An exposed β-strand edge poses a double chemical problem: its backbone needs hydrogen-bond partners, while the nonpolar side chains around it need a cover of matching shape. This site on a DUF2441 domain-containing protein from Enterobacterales presented such an edge to a 66-residue minibinder.

Target sequence: MNGGDDNGEGKALLIGLVFELVRRSHFPEKPSRYQSLFACEQLNEVKQFRALLAKERGDENILTAPIYEVLSWEPVHRGDMNLLNGNCPVLELYHRAHLYWSGEPAPVKKGKEEEKPFWELLIPLPVVFGHRVPEPMEPSSA

Starting binder: MKYTLEELKAMDKAERQRALAELREEARENGGFLLFKDEEQAEKVIDAANAFLAGEDVEELFNLIR

The two are predicted to dock like this:
């Protein structure tokens, strides 16, 4: 599964490099995005993400995609994925990297005050998975 | 982490099982919820993560995460 976009291979590389360099230089205690699982902190968050993904892709099969609890004994990091947008000058990208590793949300843009943080949790390896999260079989009309 | 991967590899079976149980107990304080595409992906990733804990080389795990 390609996690990048069709116009963003060079941009995705730039974002990754800048964020990792900032991490290594200023936040060395934080886990690397290249050596971590991407998860949600709370069950309701991952369920909301699953529902959004099903809607965006128009694929109701995603609504039954499995959710697992994942655990690590290393410190985790919560960062706002909205900061990973490279539509900005490179010096602003450095600033965004500092915000991300500080755990701060992306600044609210003018005219988009309702835009919410999109939190991801970086869970470094090694990890232990728990059981699949149990979910009711009856269809939810809500 | 209390033990390095090299330390885990050097342990005998009984020692390693006790160490892994200790690591799992520590890990319960840090966690989240991961969405998989399907059970097939979940099985592959979980098997790779468990192999990593046992000290096996699992470069493919990073590809599965991405």
């Amino acid at each position: 599964m390609n996690g990048g976009d069709d116009n963003g291979e060079g941009k995705a590389l730039l974002i990754g490099l800048v964020f990792e360099l900032v991490r290594r230089s200023h936040f060395p205690e934080k886990p690397s995005r290249y050596q971590s699982l991407f998860a949600c902190e709370q069950l309701n968050e991952v369920k909301q993400f699953r529902a959004l993904l099903a809607k965006e892709r128009g694929d109701e099969n995603i609504l039954t995609a499995p959710i697992y609890e994942v655990l690590s004994w290393e410190p985790v990091h919560r960062g706002d994925m909205n900061l990973l947008n490279g539509n900005c000058p490179v010096l602003e990208l450095y600033h965004r990297a500092h915000l991300y590793w500080s755990g701060e949300p992306a600044p609210v843009k003018k005219g988009k005050e309702e835009e919410k943080p999109f939190w991801e949790l970086l869970i470094p390896l090694p990890v232990v998975f728990g059981h699949r999260v149990p979910e009711p079989m009856e269809p939810s009309s809500a | 982490m209390k033990y390095t991967l090299e330390e885990l590899k050097a342990m005998d079976k009984a020692e390693r099982q006790r160490a892994l149980a200790e690591l799992r107990e520590e890990a319960r304080e840090n966690g989240g919820f991961l969405l998989f595409k399907d059970e097939e992906q979940a099985e592959k990733v979980i098997d790779a993560a468990n192999a990593f804990l046992a000290g096996e080389d699992v470069e493919e795990l990073f590809n599965l995460i991405r």

All structures and effects on binding described here were computed by a model, and none was measured in an assay. Binder residues 32 to 36 ran alongside target Pro66 to Val70, while the binder's helices covered target Tyr68, Trp73 and Phe129. Each variant was made from and compared with the reference, the best design up to that point.

## Variant 1: positions 2, 62 and 66

Binder Lys2, Phe62 and Arg66 each changed to Tyr. Lys2 had no lasting target contact, Phe62 lay against target Gln35 and Leu125, and Arg66 against target Phe38. The calculation registered little difference, and the starting design remained the reference. Tyr62 added target Tyr34 and a hydrogen bond to the Gln35 backbone, but Tyr66 lost Phe38, so gain and loss may have cancelled.

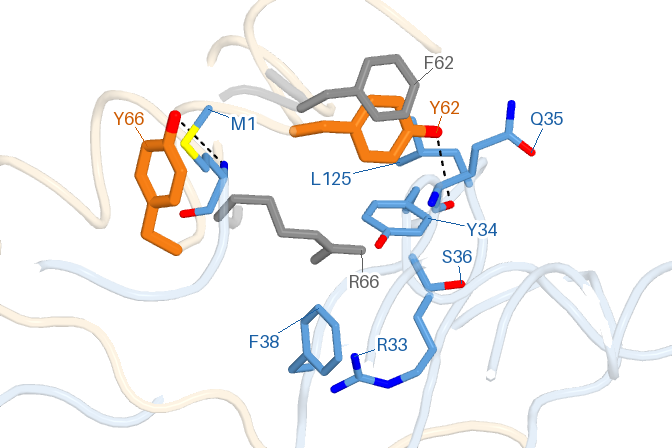
Binder Phe62 to Tyr and Arg66 to Tyr, with old side chains gray, new ones orange, and target residues, including Gln35, Phe38 and Leu125, blue. The close-ups each come from a single predicted structure, whose polar contacts are dashed; the text goes by what most predictions agree on, which may be fewer bonds.

## Variant 2: positions 30, 33 and 39

The binder substitutions were Asn30 to Asp, Phe33 to Tyr and Glu39 to Asp. On the target, Asn30 bonded to the Ser72 backbone, Phe33 covered a patch around Leu43 and Ile67, and Glu39 engaged Pro66, Tyr68 and Arg132. In silico, the variant roughly matched the reference. Asp30 and Tyr33 preserved their contacts, while the shorter Asp39 kept only the Arg132 salt bridge, suggesting that its other contacts were dispensable here.

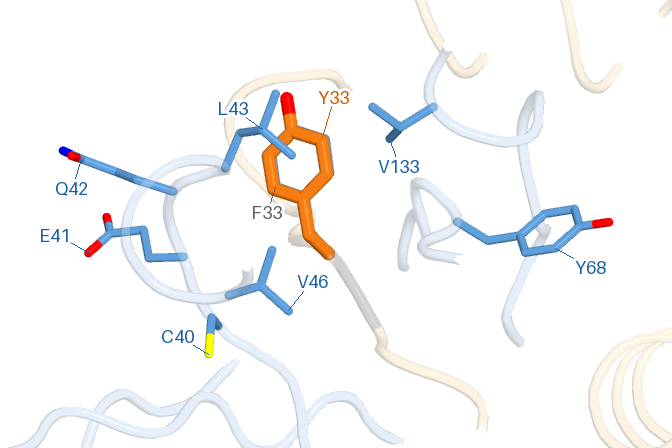
Binder Phe33 to Tyr beside target Gln42, Leu43 and Val46.

## Variant 3: positions 32, 35 and 39

Binder Gly32 changed to Asp, Leu35 to Gly and Glu39 to Leu. Gly32 had paired with the target Val70 backbone, Leu35 had nestled against target Phe49, Arg50 and Ala65, and Glu39 had supplied the salt bridge. The calculation strongly disfavored the combination, and no reliable bound arrangement emerged. Burial of a carboxylate, loss of leucine packing or the broken ion pair could each have contributed.

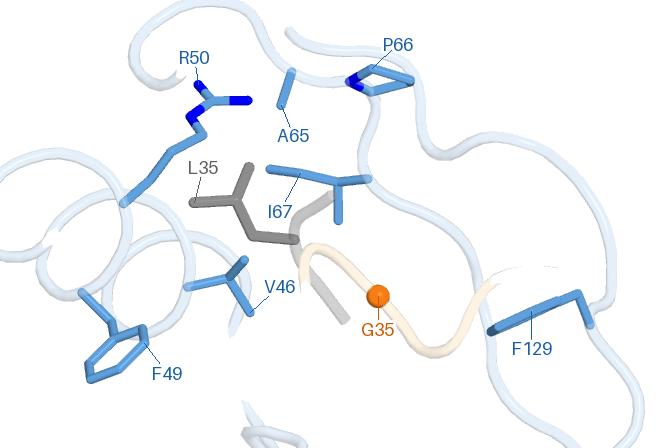
Binder Leu35 to Gly near target Phe49, Arg50 and Ala65.

## Variant 4: positions 26, 37 and 53

This binder combined Glu26 to Leu, Lys37 to Val and Leu53 to Tyr. Glu26 had no regular partner, Lys37 grazed target Ala65 and Pro66, and Leu53 met target Trp73 and Pro126. It underperformed badly in silico and could not be placed with confidence. Tyrosine may have crowded the target tryptophan, although no substitution could be singled out.

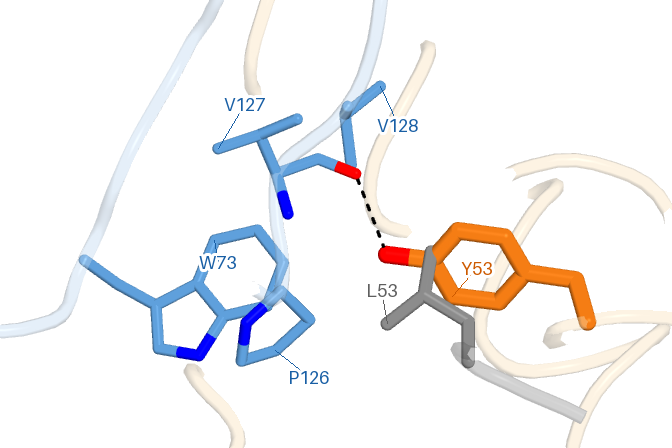
Binder Leu53 to Tyr beside target Trp73 and Pro126.

## Variant 5: positions 27, 36 and 46

Binder Ala27 changed to Asp, Phe36 to Ile and Ile46 to Leu. Ala27 had brushed target Leu71 and Ser72, and both other residues rested on target Tyr68 and Phe129. The variant was disfavored by the calculation. Leu46 kept its partners, but Asp27 sat clear of the target, and Ile36 no longer reached Phe129. Losing that aromatic packing was a plausible cause.

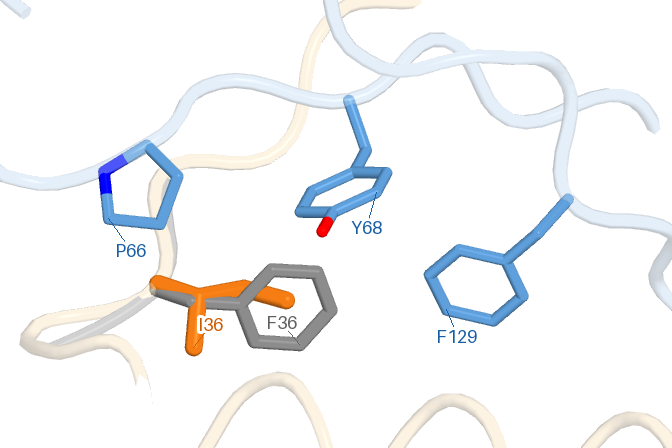
Binder Phe36 to Ile with target Pro66, Tyr68 and Phe129.

## Variant 6: positions 24, 33 and 49

Here binder Arg24 changed to Asn, Phe33 to Gly and Ala49 to Phe. Arg24 had no persistent contact, Phe33 covered the target's Leu43 patch, and Ala49 sat against target Phe129. This variant was heavily disfavored by the calculation, which found no dependable pose. Glycine removed a broad packing surface and probably loosened the strand, while a ring at 49 may have lacked room.

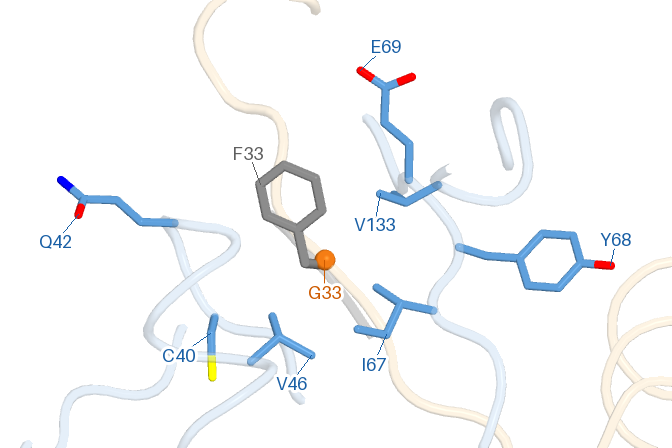
Binder Phe33 to Gly near target Gln42, Val46 and Ile67.

## Variant 7: positions 27, 28 and 65

The binder received Ala27 to Asp, Arg28 to Glu and Ile65 to Arg. The first two residues had only skimmed target Leu71, while Ile65 touched target Ser36 and Leu37. The computed outcome was essentially unchanged, leaving the starting design as reference. Neither acid engaged the target, but Arg65 lay against target Phe38 and hydrogen-bonded to its backbone, perhaps compensating for the lost isoleucine packing.

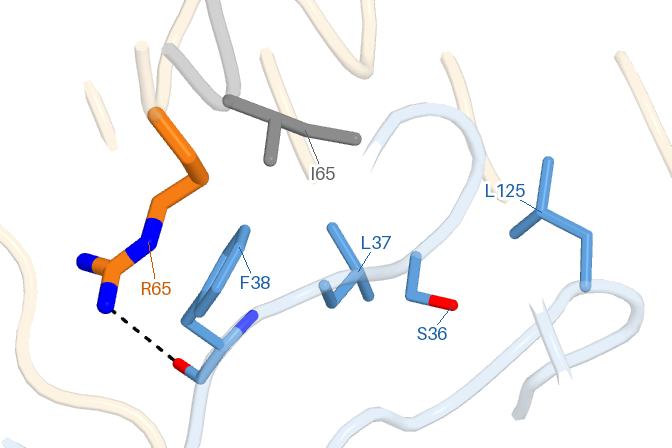
Binder Ile65 to Arg beside target Ser36, Leu37 and Phe38.

## Variant 8: position 32

Binder Gly32, which offered only backbone hydrogen bonding to target Val70, changed to Ile. The variant outperformed the reference in silico and replaced it. Ile32 kept the pairing and reached target Ala39, Glu41, Val70, Leu121 and Ile123, although binder Asn30 lost its bond to target Ser72. The side chain probably filled a vacant, largely nonpolar space, and isoleucine also suits strand geometry better than glycine.

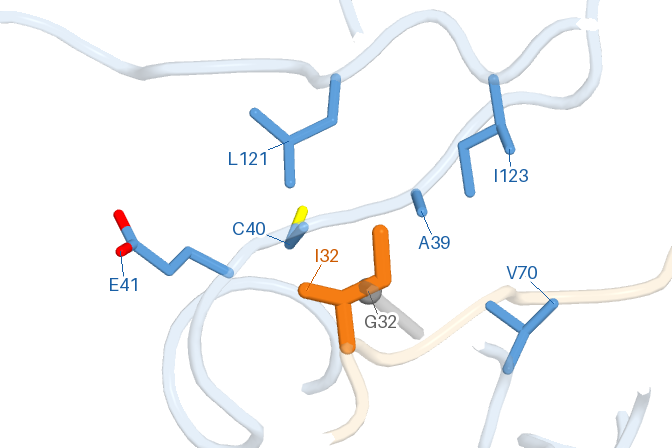
Binder Gly32 to Ile among target Ala39, Val70, Leu121 and Ile123.

## Variant 9: position 33

Binder Phe33 changed to Trp. Its ring had contacted target Glu41, Gln42, Leu43, Val46, Ile67, Glu69 and Val133. The calculation favored the substitution, which joined Ile32 in the reference. Trp33 kept the backbone bond to target Cys40 but gave up Val46, Glu69 and Val133, so its own contacts did not explain the gain. Binder Leu35 acquired packing and a backbone bond with target Phe38, suggesting a better-seated strand.

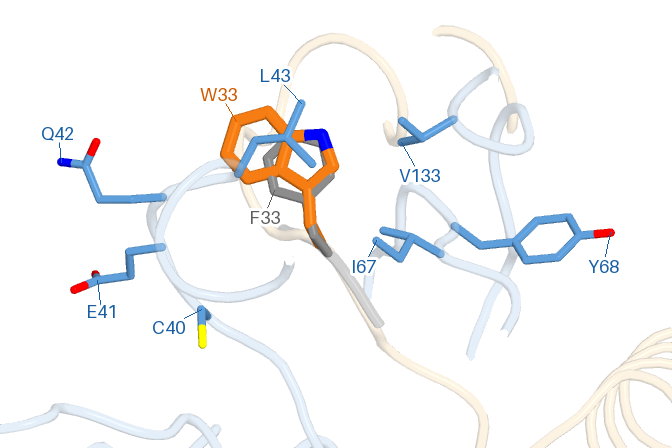
Binder Phe33 to Trp against target Gln42, Leu43 and Ile67.

## Variant 10: positions 4, 28 and 34

Binder Thr4 changed to Ser, Arg28 to Ala and Leu34 to Ala. Thr4 had grazed target Trp73, Arg28 had met target Glu69 and hydrogen-bonded to His131, and Leu34 had touched target Leu37, Val70, Ile123 and Phe129. The calculation favored this variant, and all three substitutions were carried forward. Ala28 still touched His131, and Ala34 retained Leu37, Val70 and backbone pairing with target Tyr68. Binder Ile32 regained Ile123, lost in the previous step, hinting that less bulk allowed a closer fit.

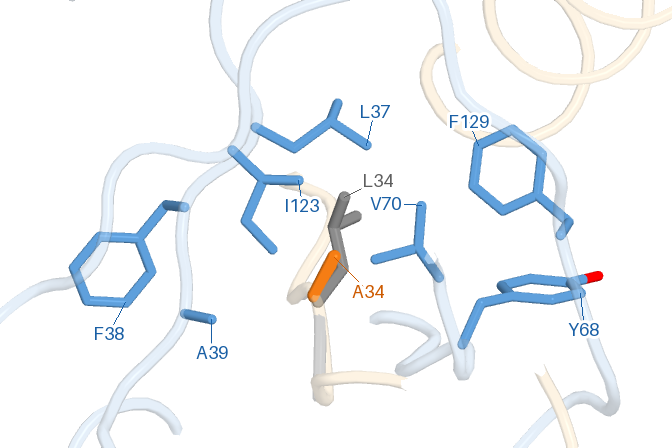
Binder Leu34 to Ala near target Leu37, Val70 and Ile123.

## Variant 11: positions 32, 33 and 34

Ile32 to Gly, Trp33 to Phe and Ala34 to Leu restored the binder's original strand. The outgoing residues had contacted target Leu121 and Ile123, the Leu43 patch, and Leu37 and Val70, respectively. In silico, the result underperformed by a wide margin. Backbone pairing survived and Phe33 spread across its former patch, but Gly32 left Leu121 and Ile123 uncovered. The strand's side chains together evidently mattered, even with Ser4 and Ala28 retained.

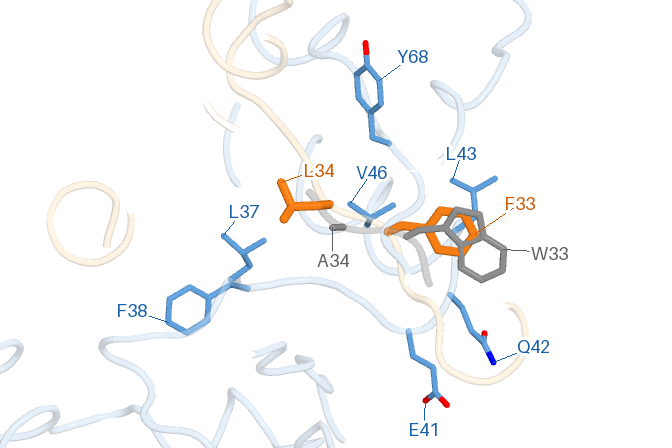
Binder Trp33 to Phe and Ala34 to Leu with target Leu37, Gln42, Leu43 and Tyr68.

## Variant 12: position 34

Binder Ala34, lying against target Leu37 and Val70, changed to Val. The calculation showed no real preference, so alanine stayed. Val34 made the same contacts, while binder Ile32 lost target Ile123 and binder Leu35 lost target Val46. A little extra bulk seemed tolerable but brought no new partners.

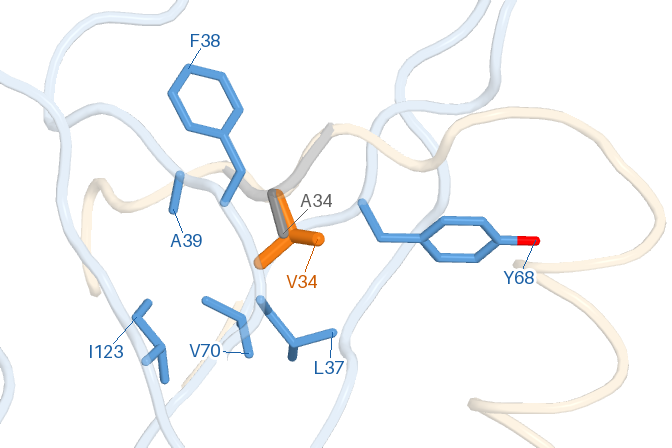
Binder Ala34 to Val beside target Leu37, Tyr68 and Val70.

## Variant 13: positions 28, 32 and 34

Binder Ala28 changed to Arg, Ile32 to Gly and Ala34 to Glu. Ala28 had touched target His131, while the other two covered target Leu37, Val70, Leu121 and Ile123. The variant was sharply disfavored by the calculation. Arg28 found no stable partner, Gly32 kept only backbone pairing, and Glu34 lay against target Phe129. Lost packing and a charge in nonpolar surroundings were both likely costs, though they could not be separated.

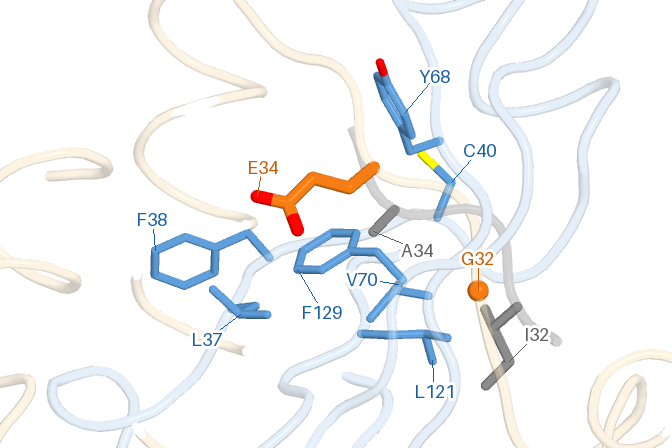
Binder Ala34 to Glu and Ile32 to Gly near target Leu37, Val70, Leu121 and Phe129.

## Variant 14: position 34

The sole binder substitution was Ala34 to Leu, at the residue facing target Leu37 and Val70. It underperformed the reference in silico. Leu34 reached target Phe38 and Phe129, but binder Ile32 lost target Ile123, and binder Leu35 lost both its packing and its backbone bond with Phe38. Leucine probably wedged its neighbors away, which supported a contribution from Ala34 in variant 10.

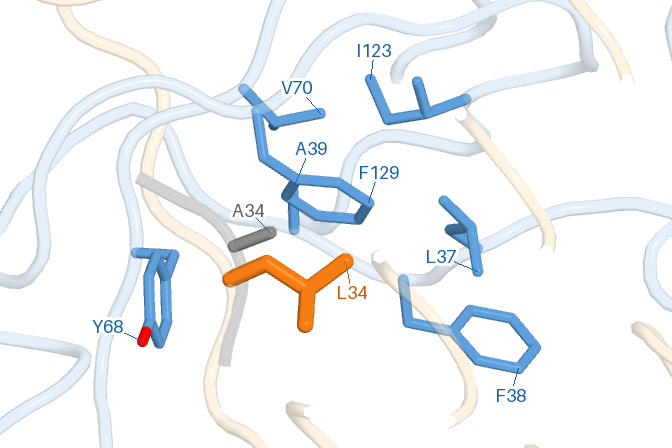
Binder Ala34 to Leu among target Leu37, Phe38 and Phe129.

## Variant 15: positions 4, 5 and 49

Binder Ser4 changed to Tyr, Leu5 to Ser and Ala49 to Leu. Ser4 had brushed target Trp73, Leu5 had rested on target Trp73 and Pro126, and Ala49 on target Phe129. The calculation disfavored this set by a large margin. Tyr4 and Ser5 now met target Glu74, and binder Met1 and Tyr3 also released Trp73. Leu49 added target Pro126 and Val127. Either its bulk or the N-terminal substitutions may have disrupted the packing around Trp73.

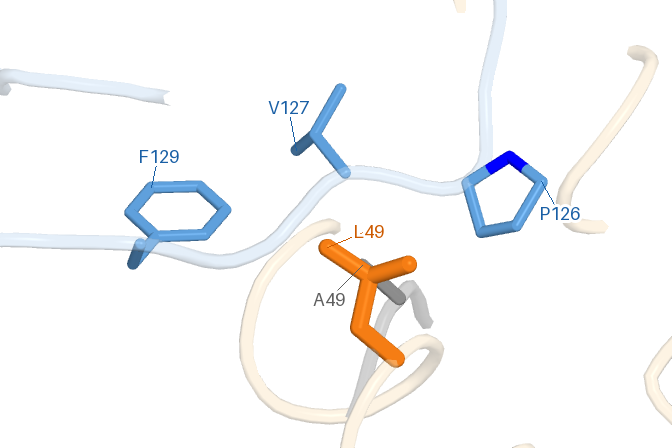
Binder Ala49 to Leu beside target Pro126, Val127 and Phe129.

## Variant 16: position 32

Binder Ile32, in contact with target Leu121 and Ile123, changed to Leu. The two performed about equally in silico, and isoleucine was retained. Leu32 preserved those contacts and the pairing with target Val70, suggesting that nonpolar volume mattered more than branching.

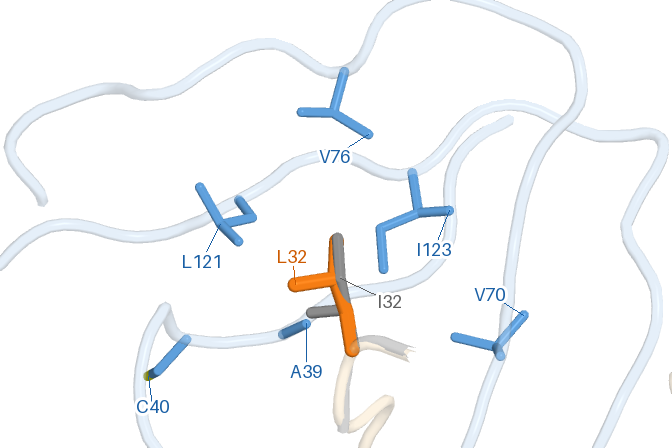
Binder Ile32 to Leu with target Val70, Leu121 and Ile123.

## The resulting design and the site's preferences

Variant 10 was the best overall and far outperformed the start in silico, with a confidently predicted interface. It carried Thr4 to Ser, Arg28 to Ala, Gly32 to Ile, Phe33 to Trp and Leu34 to Ala.

Final binder: MKYSLEELKAMDKAERQRALAELREEAAENGIWALFKDEEQAEKVIDAANAFLAGEDVEELFNLIR

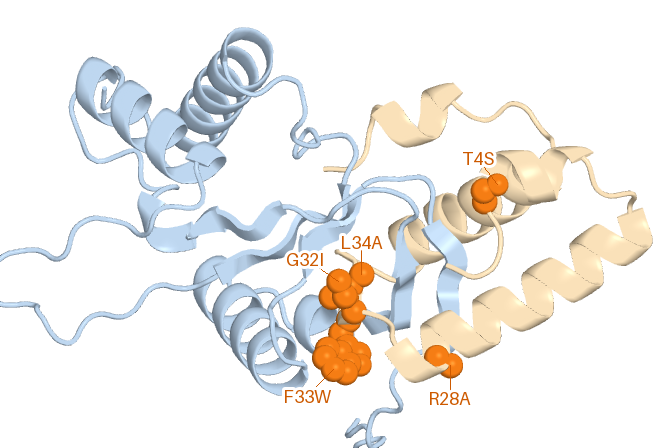
The final complex, with the target pale blue, the binder pale orange, and side chains that differ from the start as orange spheres.

The predictions favored a binder strand paired with target Pro66 to Val70, with each side chain sized to its place. That meant Ile or Leu at binder position 32 to reach target Leu121 and Ile123, an aromatic at 33, preferably Trp, and a small nonpolar Ala or Val at 34 rather than Leu.

Evidence elsewhere came from combined substitutions and was less specific. It favored keeping binder Leu35 against target Phe49, binder Phe36 and a small Ala49 against target Phe129, an acid at binder position 39 opposite target Arg132, and binder Leu5 and Leu53 around target Trp73. The predictions argued against glycine or acidic residues in the pairing strand, and against extra bulk where a small side chain already met the target.